Engineer: The surface this nanobody covers is a mostly helical patch on a cyanobacterial TetR regulatory protein.

The target sequence is: MSDQRRKEVSQATWQVIIRDGLDRTSLRAIAQELGCTTGVVTHYFRNKEELILFALQQVTEELEQTMRQQATGKEGLEKIHGMLLAFLPLDDHRQNLVRVWVAFLGYAVGRDSLLAEHKHSAKRLHGIIKQELEELEAENMIKKNLDLESEVNSLLAFVNGMSLDCFIQANPLTPPLQEQYLNRYLKSIFLD

The starting binder is: QVQLVESGGGMVQPGGSLRLSCAASGFTFKDYDMHWVRRAPGKGPEWVSTIFWISGNTYYADSVKGRFTISRDNAKNTLYLQMNSLKPEDTALYYCAKESDEPIYGRLQYDYWGQGTQVTVSS

Here is the predicted structure of the unmutated complex.
Amino acid sequence: MSDQRRKEVSQATWQVIIRDGLDRTSLRAIAQELGCTTGVVTHYFRNKEELILFALQQVTEELEQTMRQQATGKEGLEKIHGMLLAFLPLDDHRQNLVRVWVAFLGYAVGRDSLLAEHKHSAKRLHGIIKQELEELEAENMIKKNLDLESEVNSLLAFVNGMSLDCFIQANPLTPPLQEQYLNRYLKSIFLD
Amino acid sequence: QVQLVESGGGMVQPGGSLRLSCAASGFTFKDYDMHWVRRAPGKGPEWVSTIFWISGNTYYADSVKGRFTISRDNAKNTLYLQMNSLKPEDTALYYCAKESDEPIYGRLQYDYWGQGTQVTVSS
């Protein structure tokens, strides 16, 4: 399957998951969303789990691409801020990606191969953020003597938690409040 | 001392435009998120717009989205609100507000605001 076709299939899968939930997602439902036969989908994916793993991989790749785009042409704390905004559901598109991510986490519990893929991606994201913080520390743009490994862990927990809260809190944070919370957190940790 | 001085208000017919300014002093303007808040006659304060200091991202209340534009000039310590397609419902006293140093989770917090500038939209 071409890269463009795989992308189209994954986006159709996201829409079915968001609309119907993961339990009601099937290869037939994906084919219907694409406007093609089930045979087209099953040519590339043997089962639902292969399709869902592929769809998650596309979500994580899109997140990483957005992080890099937000970092382009930026320096210092603005760069880290932009990269972390990629995690937050600040618009409809990002809200949809978070919905797919949360659905995947529930499905992946008890499925070691799916969790391993997520853990691999999480480790890569951690390294990207840590490298940027190390550069800022070397340039004297943040506090000295921070435990950067621990701070990256806290940053990721913070943005993941805010992303989840948009779907489970009775009064979820609005986009301006999400950015306010992130700005305050970054200021308190990294600036004197 | 922190000072915020709003200007640019006035009377305008529906569909008209105004540009509000806010001159800021007494704090490092470029390091703070800034807001516009308005109060219509007999009503409490209503958040209008926010511009964030790190990102420059802007956010608007649904009632003004697409019609109002917030901006800032950090070299001049000045906040702006361009208001287009004004409606009678936009009639209010408009305040420039500084983000609080002591925020409370769950809502935007302001620790200083100016005297306000009156905007009146009527035929």
């Amino acid at each position: 399957m071409s890269d463009q076709r795989r992308k189209e299939v994954s986006q159709a899968t996201w829409q079915v998951i968001i609309r119907d939930g993961l339990d009601r997602t099937s290869l037939r439902a994906i084919a219907q969303e694409l406007g093609c036969t089930t045979g087209v989908v099953t040519h590339y994916f043997r089962n639902k789990e292969e399709l869902i793993l592929f769809a998650l991989q596309q979500v994580t790749e899109e997140l990483e691409q957005t992080m890099r785009q937000q970092a382009t042409g930026k320096e210092g704390l603005e760069k880290i801020h932009g990269m972390l905004l990629a995690f937050l559901p600040l618009d409809d598109h990002r809200q949809n990606l978070v919905r797919v991510w949360v659905a995947f986490l529930g499905y992946a519990v008890g499925r070691d191969s799916l969790l391993a893929e997520h853990k691999h991606s999480a480790k890569r994201l951690h390294g990207i953020i840590k490298q940027e913080l190390e550069e800022l520390e070397a340039e004297n743009m943040i506090k000295k003597n921070l435990d950067l490994e621990s701070e990256v862990n806290s940053l990721l927990a913070f943005v993941n938690g805010m992303s989840l809260d948009c779907f489970i809190q009775a009064n979820p944070l609005t986009p301006p409040l999400q950015e306010q919370y992130l700005n305050r957190y970054l200021k308190s940790i990294f600036l004197d | 001392q922190v000072q915020l001085v709003e200007s640019g208000g006035g009377m305008v017919q529906p569909g008209g435009s105004l540009r509000l300014s806010c001159a800021a002093s007494g704090f490092t303007f470029k390091d703070y998120d800034m807001h516009w808040v308005r109060r219509a006659p007999g009503k409490g304060p209503e958040w209008v717009s926010t511009i964030f200091w790190i990102s420059g991202n802007t956010y608007y209340a649904d009632s003004v989205k697409g019609r109002f534009t917030i901006s800032r000039d950090n070299a001049k310590n000045t906040l702006y609100l361009q208001m287009n397609s004004l409606k009678p419902e936009d009639t209010a006293l408009y305040y420039c507000a500084k983000e609080s140093d002591e925020p409370i989770y769950g809502r935007l917090q302001y620790d200083y605001w100016g005297q306000g500038t009156q905007v009146t939209v009527s035929s």

Analyst: Numbered sequentially along each chain, not by an antibody scheme, the patch centers on target P175 to K187, with E78 and H81 alongside. All structures and binding effects discussed here are computed predictions rather than measurements.

Engineer: Which binds more tightly, the starting design or its Y59→E variant?

Analyst: Neither; they are predicted to be equivalent. In CDR2, tyrosine rests against target P175 and P176 and hydrogen-bonds to E179. Glutamate keeps only P176, though new contacts from binder W53 and I54 to target L77 may compensate. The starting design remains the parent.

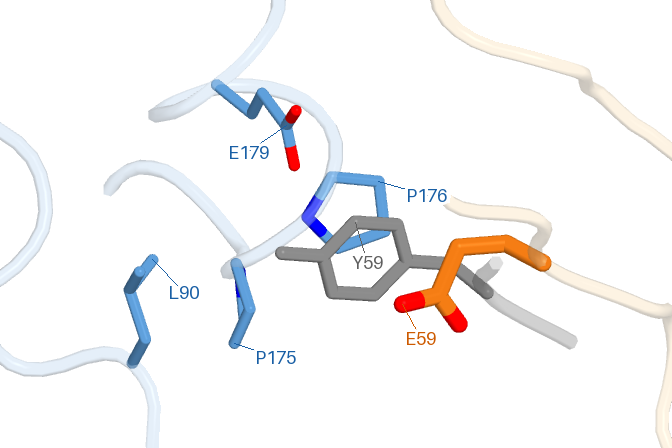
Y59→E is shown near target P175, P176 and E179, with the old side chain gray, the new one orange and target residues blue. Throughout, dashed lines are the polar contacts of just the one model drawn; only those that persist from model to model count as bonds in the text.

Engineer: What do D33→E and S100→G together do to affinity?

Analyst: They raise predicted affinity, and this variant becomes the parent. In CDR1, D33 only grazes target N183, whereas the longer glutamate hydrogen-bonds to Q180. In CDR3, S100 has no stable contact, but glycine's backbone bonds to target R184. Binder E99 also gains a salt bridge to target K187. Neither mutation can take sole credit.

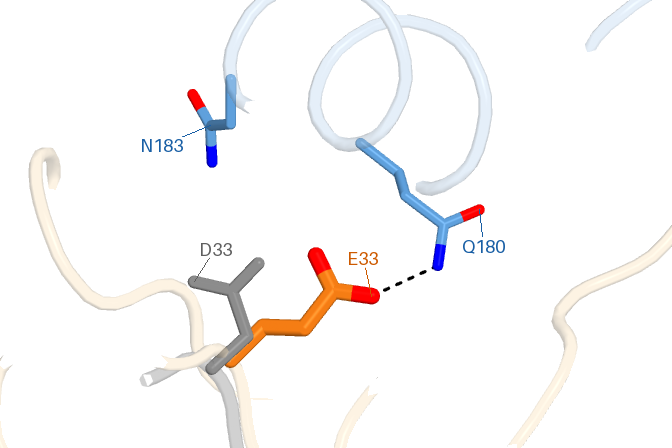
D33→E is shown with target Q180 and N183.

Engineer: Is E102→S with I104→G an improvement?

Analyst: No, modelled binding is neither better nor worse, so the parent stays. In CDR3, position 102 goes from brushing target R184 to a backbone hydrogen bond with it, and 104 from no lasting contact to grazing target Y181. Added contacts need not bring a net gain.

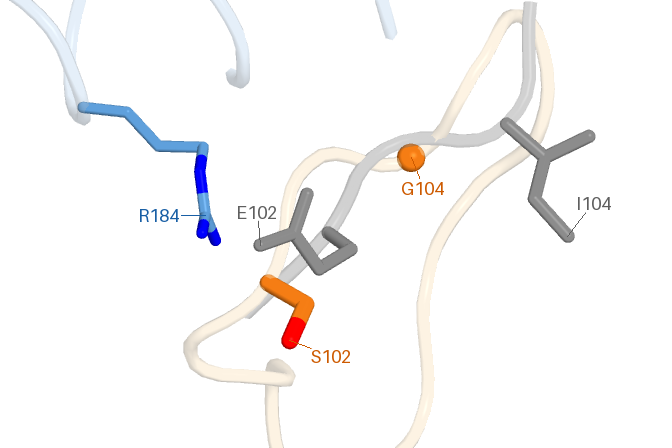
E102→S and I104→G are shown with target R184.

Engineer: Which holds the target more tightly, the I54→L variant or the parent?

Analyst: They look alike in the predictions, and the parent stays. This CDR2 isoleucine touches target L77, E78 and H81. Leucine loses L77 but keeps the others, so similar size and hydrophobicity seem sufficient.

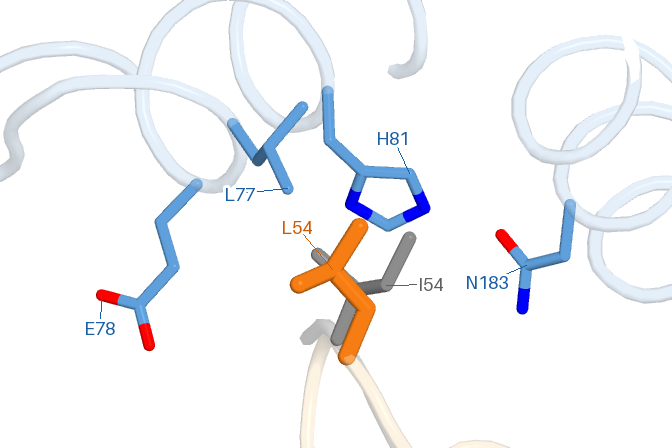
I54→L is shown beside target L77, E78 and H81.

Engineer: How do I54→Y and N57→H affect affinity?

Analyst: Predicted affinity falls sharply, and both are dropped. In the parent's CDR2, I54 lies against target L77, E78 and H81, while N57 hydrogen-bonds to target E179. The variant cannot be placed reliably, so crowding by the larger rings is only a guess.

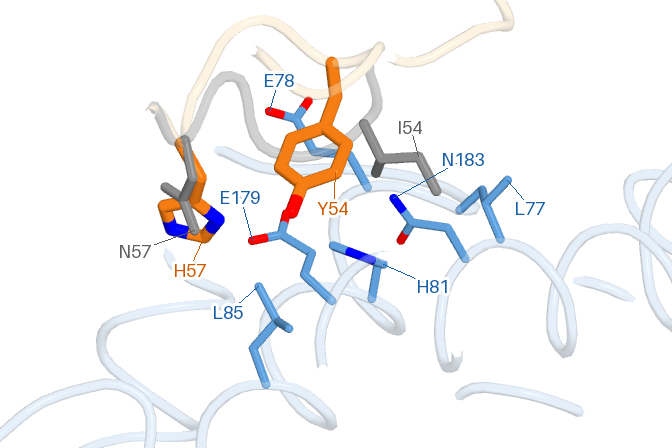
I54→Y and N57→H are laid onto the parent's pose near target L77, E78, H81 and E179.

Engineer: Does F52→V with R107→V improve binding?

Analyst: No, it is a large predicted regression, and the parent stays. F52 in CDR2 covers target P176, E179 and Q180, while R107 in CDR3 just skims target L177. Valine may be too short to replace the ring, but the variant has no dependable pose, and either mutation could contribute.

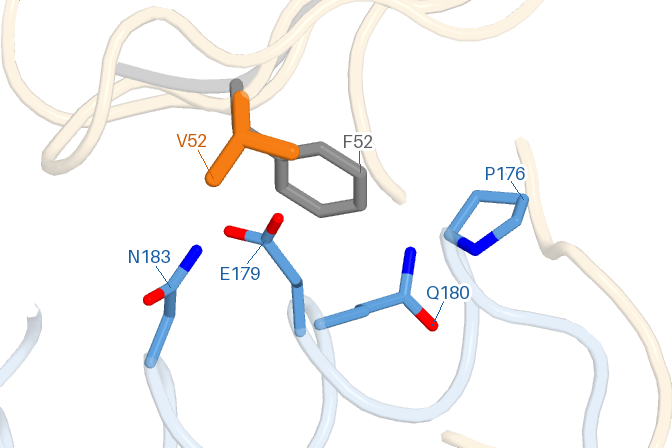
F52→V is shown with target P176, E179 and Q180.

Engineer: Compare the parent with a variant carrying E102→R and G106→I. Which binds more tightly?

Analyst: The parent is predicted to, and is kept. Its CDR3 touches lightly here, E102 at target R184 and G106 at target L177 and Y181. Charge repulsion or lost glycine flexibility could matter, but the variant's placement is too uncertain to tell.

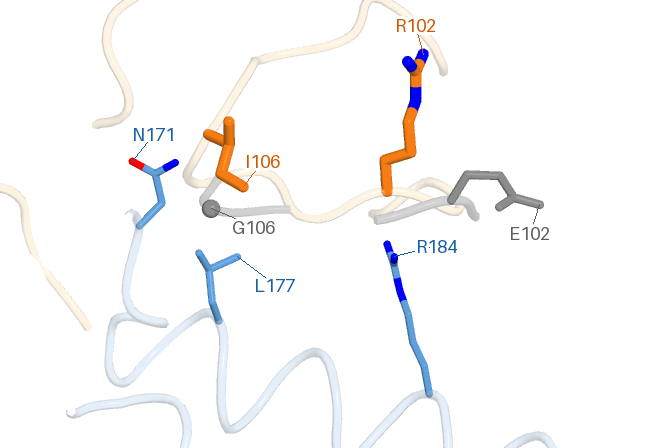
E102→R and G106→I are laid onto the parent's pose near target N171, L177 and R184.

Engineer: What does S55→A do to affinity?

Analyst: It raises computed affinity and joins the parent. This CDR2 serine hydrogen-bonds to target E179; alanine gives that up and grazes target E78 and H81, while binder I54 regains target N183. Perhaps the hydroxyl's bond does not repay the cost of shedding water.

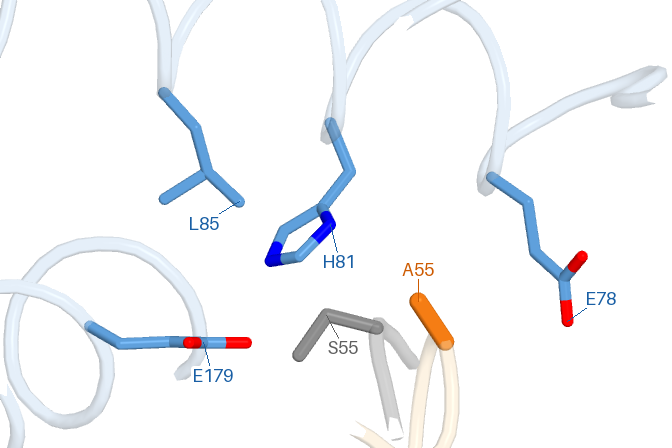
S55→A is shown among target E78, H81 and E179.

Engineer: Is Y59→V an improvement?

Analyst: No, predicted binding is far worse, so tyrosine stays. It spans target P175, P176 and E179, whereas the valine variant has no trustworthy pose. Losing the E179 hydrogen bond seems insufficient explanation, since glutamate loses it harmlessly in an earlier parent. Valine's short, branched shape may be the difficulty.

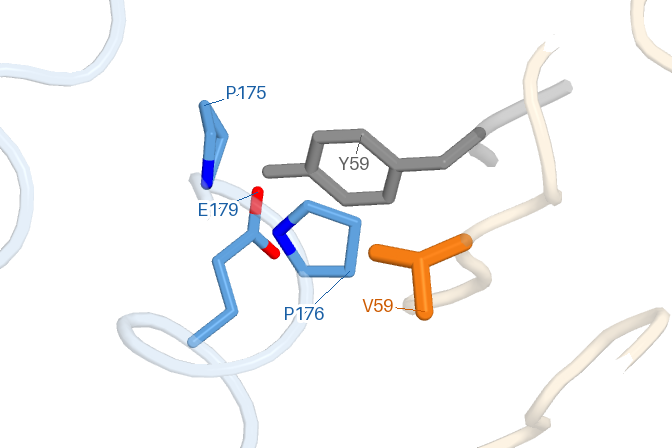
Y59→V is shown with target P175, P176 and E179.

Engineer: Which binds more tightly, the parent or a variant with F52→P and I54→L?

Analyst: The parent does in the predictions, and it stays. Proline loses target P176 and Q180, keeping E179, and leucine retains only target H81. Since I54→L alone is neutral in an earlier parent, proline is the likelier cause, perhaps through its short reach and constrained backbone.

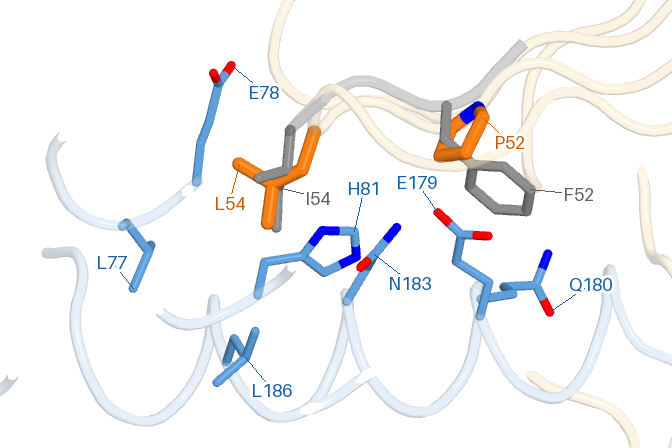
F52→P and I54→L are shown near target H81, E179 and Q180.

Engineer: How does Q109→S affect affinity?

Analyst: Predicted affinity rises, and the mutation is carried forward. This CDR3 glutamine has no persistent contact, while serine's backbone hydrogen-bonds to target Q180. Binder Y105 also bonds to target Q169, and binder L108 reaches target P176. The smaller side chain may let the loop settle closer.

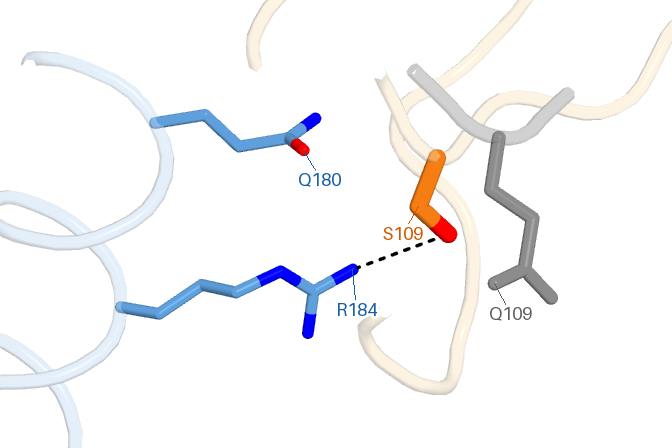
Q109→S is shown with target Q180 and R184.

Engineer: Does R107→D with S109→H improve binding?

Analyst: No, it is a modelled regression, and neither is kept. Aspartate, like arginine, only brushes target L177, but histidine loses the backbone bond to target Q180. Binder P103 also leaves target R184. Bulk at 109 could be responsible, though so could the charge reversal.

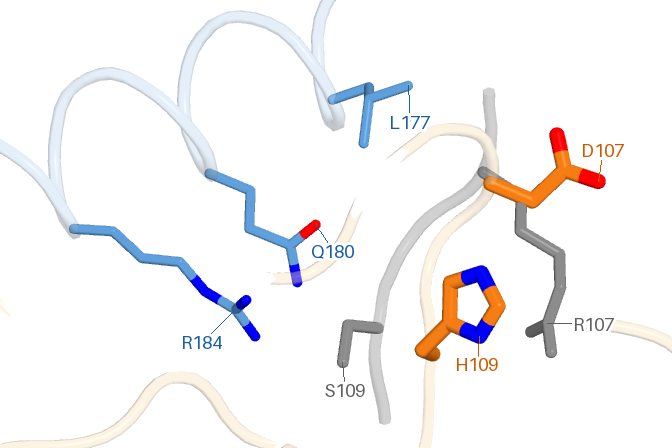
R107→D and S109→H are shown near target L177, Q180 and R184.

Engineer: Between the S109→E variant and the parent, which binds more tightly?

Analyst: The parent is expected to, so serine stays. Glutamate merely skims target Q180 and R184, losing the backbone bond, and the contacts that binder Y105 and L108 gain with serine disappear. Glutamine, histidine and glutamate together suggest that this position favors something small.

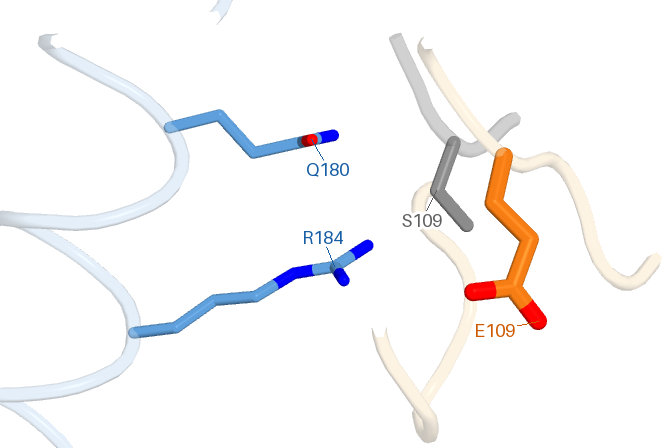
S109→E is shown with target Q180 and R184.

Engineer: What do F52→M and I104→A do to affinity?

Analyst: They raise predicted affinity, giving a new parent. Methionine keeps target P176 and E179 but releases Q180, and alanine preserves the backbone bond that I104 makes to target Y181 in this parent. Binder W53, I54 and E99 gain packing against target N183, L186 and R184, respectively. Flexible methionine may help its neighbors settle, but the two mutations' effects cannot be separated.

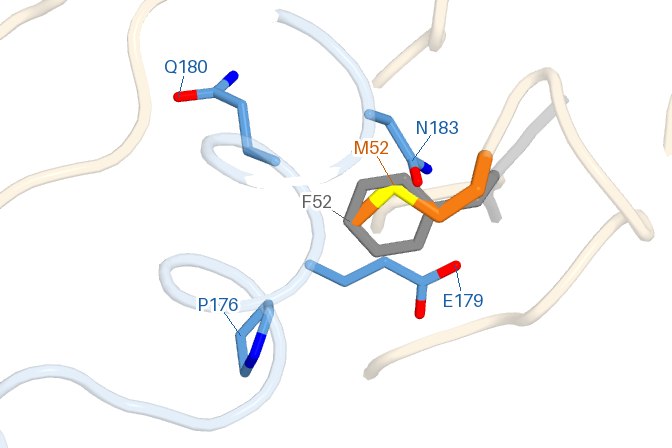
F52→M is shown with target P176, E179, Q180 and N183.

Engineer: Is D31→F an improvement?

Analyst: No, computed binding holds steady, and aspartate stays. Either residue at this CDR1 position touches target L191 and bonds to K187 through the backbone, which may explain why the side chain matters little.

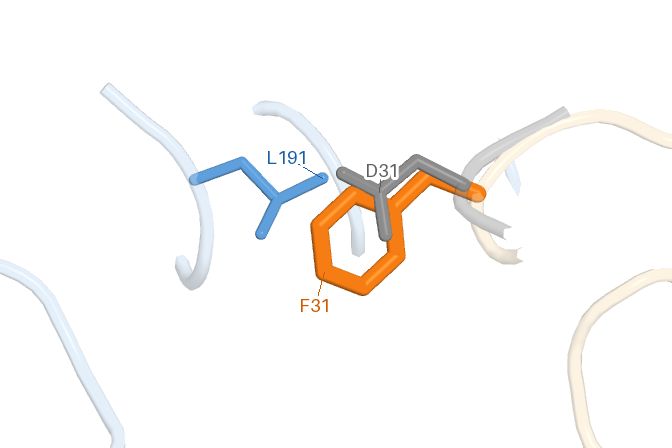
D31→F is shown beside target L191.

Engineer: Which design ranks best overall?

Analyst: The one carrying D33→E, F52→M, S55→A, S100→G, I104→A and Q109→S, which is predicted to bind far better than the start.

Its sequence is: QVQLVESGGGMVQPGGSLRLSCAASGFTFKDYEMHWVRRAPGKGPEWVSTIMWIAGNTYYADSVKGRFTISRDNAKNTLYLQMNSLKPEDTALYYCAKEGDEPAYGRLSYDYWGQGTQVTVSS

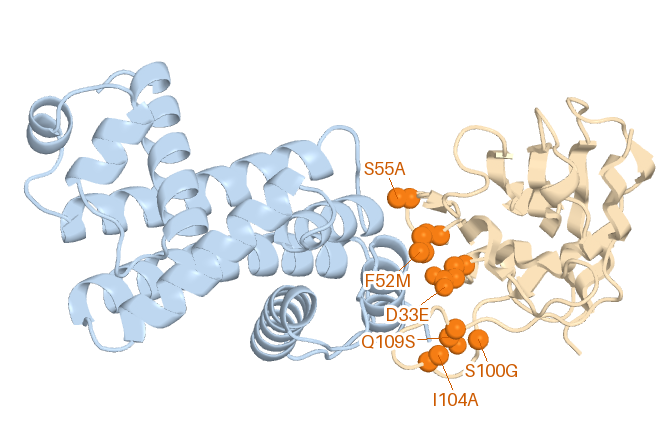
The final complex is shown with the target pale blue, the binder pale orange and side chains that differ from the start as orange spheres.

Engineer: What does this target want from a binder?

Analyst: The predictions favor hydrophobic and aromatic packing from CDR2. Binder M52 and Y59 cover target P176 and E179, W53 reaches target L77, N183 and K187, and a medium aliphatic residue at 54 meets target E78 and H81. From CDR3, L108 adds packing on target P176, L177 and Q180.

They also favor polar partners along the target helix: binder N57 for E179, binder E33 for Q180, and acidic binder E99 for R184 and K187. Small residues appear to suit binder positions 55, 100, 104 and 109, the last three bonding through their backbones, although the changes at 33, 52, 100 and 104 are supported only in pairs.

The predictions argue against valine at binder position 59 and larger residues at 109. Less certainly, because the mutations come paired, they discourage valine or proline at 52, rings at 54 and 57 together, and arginine at 102 with isoleucine at 106.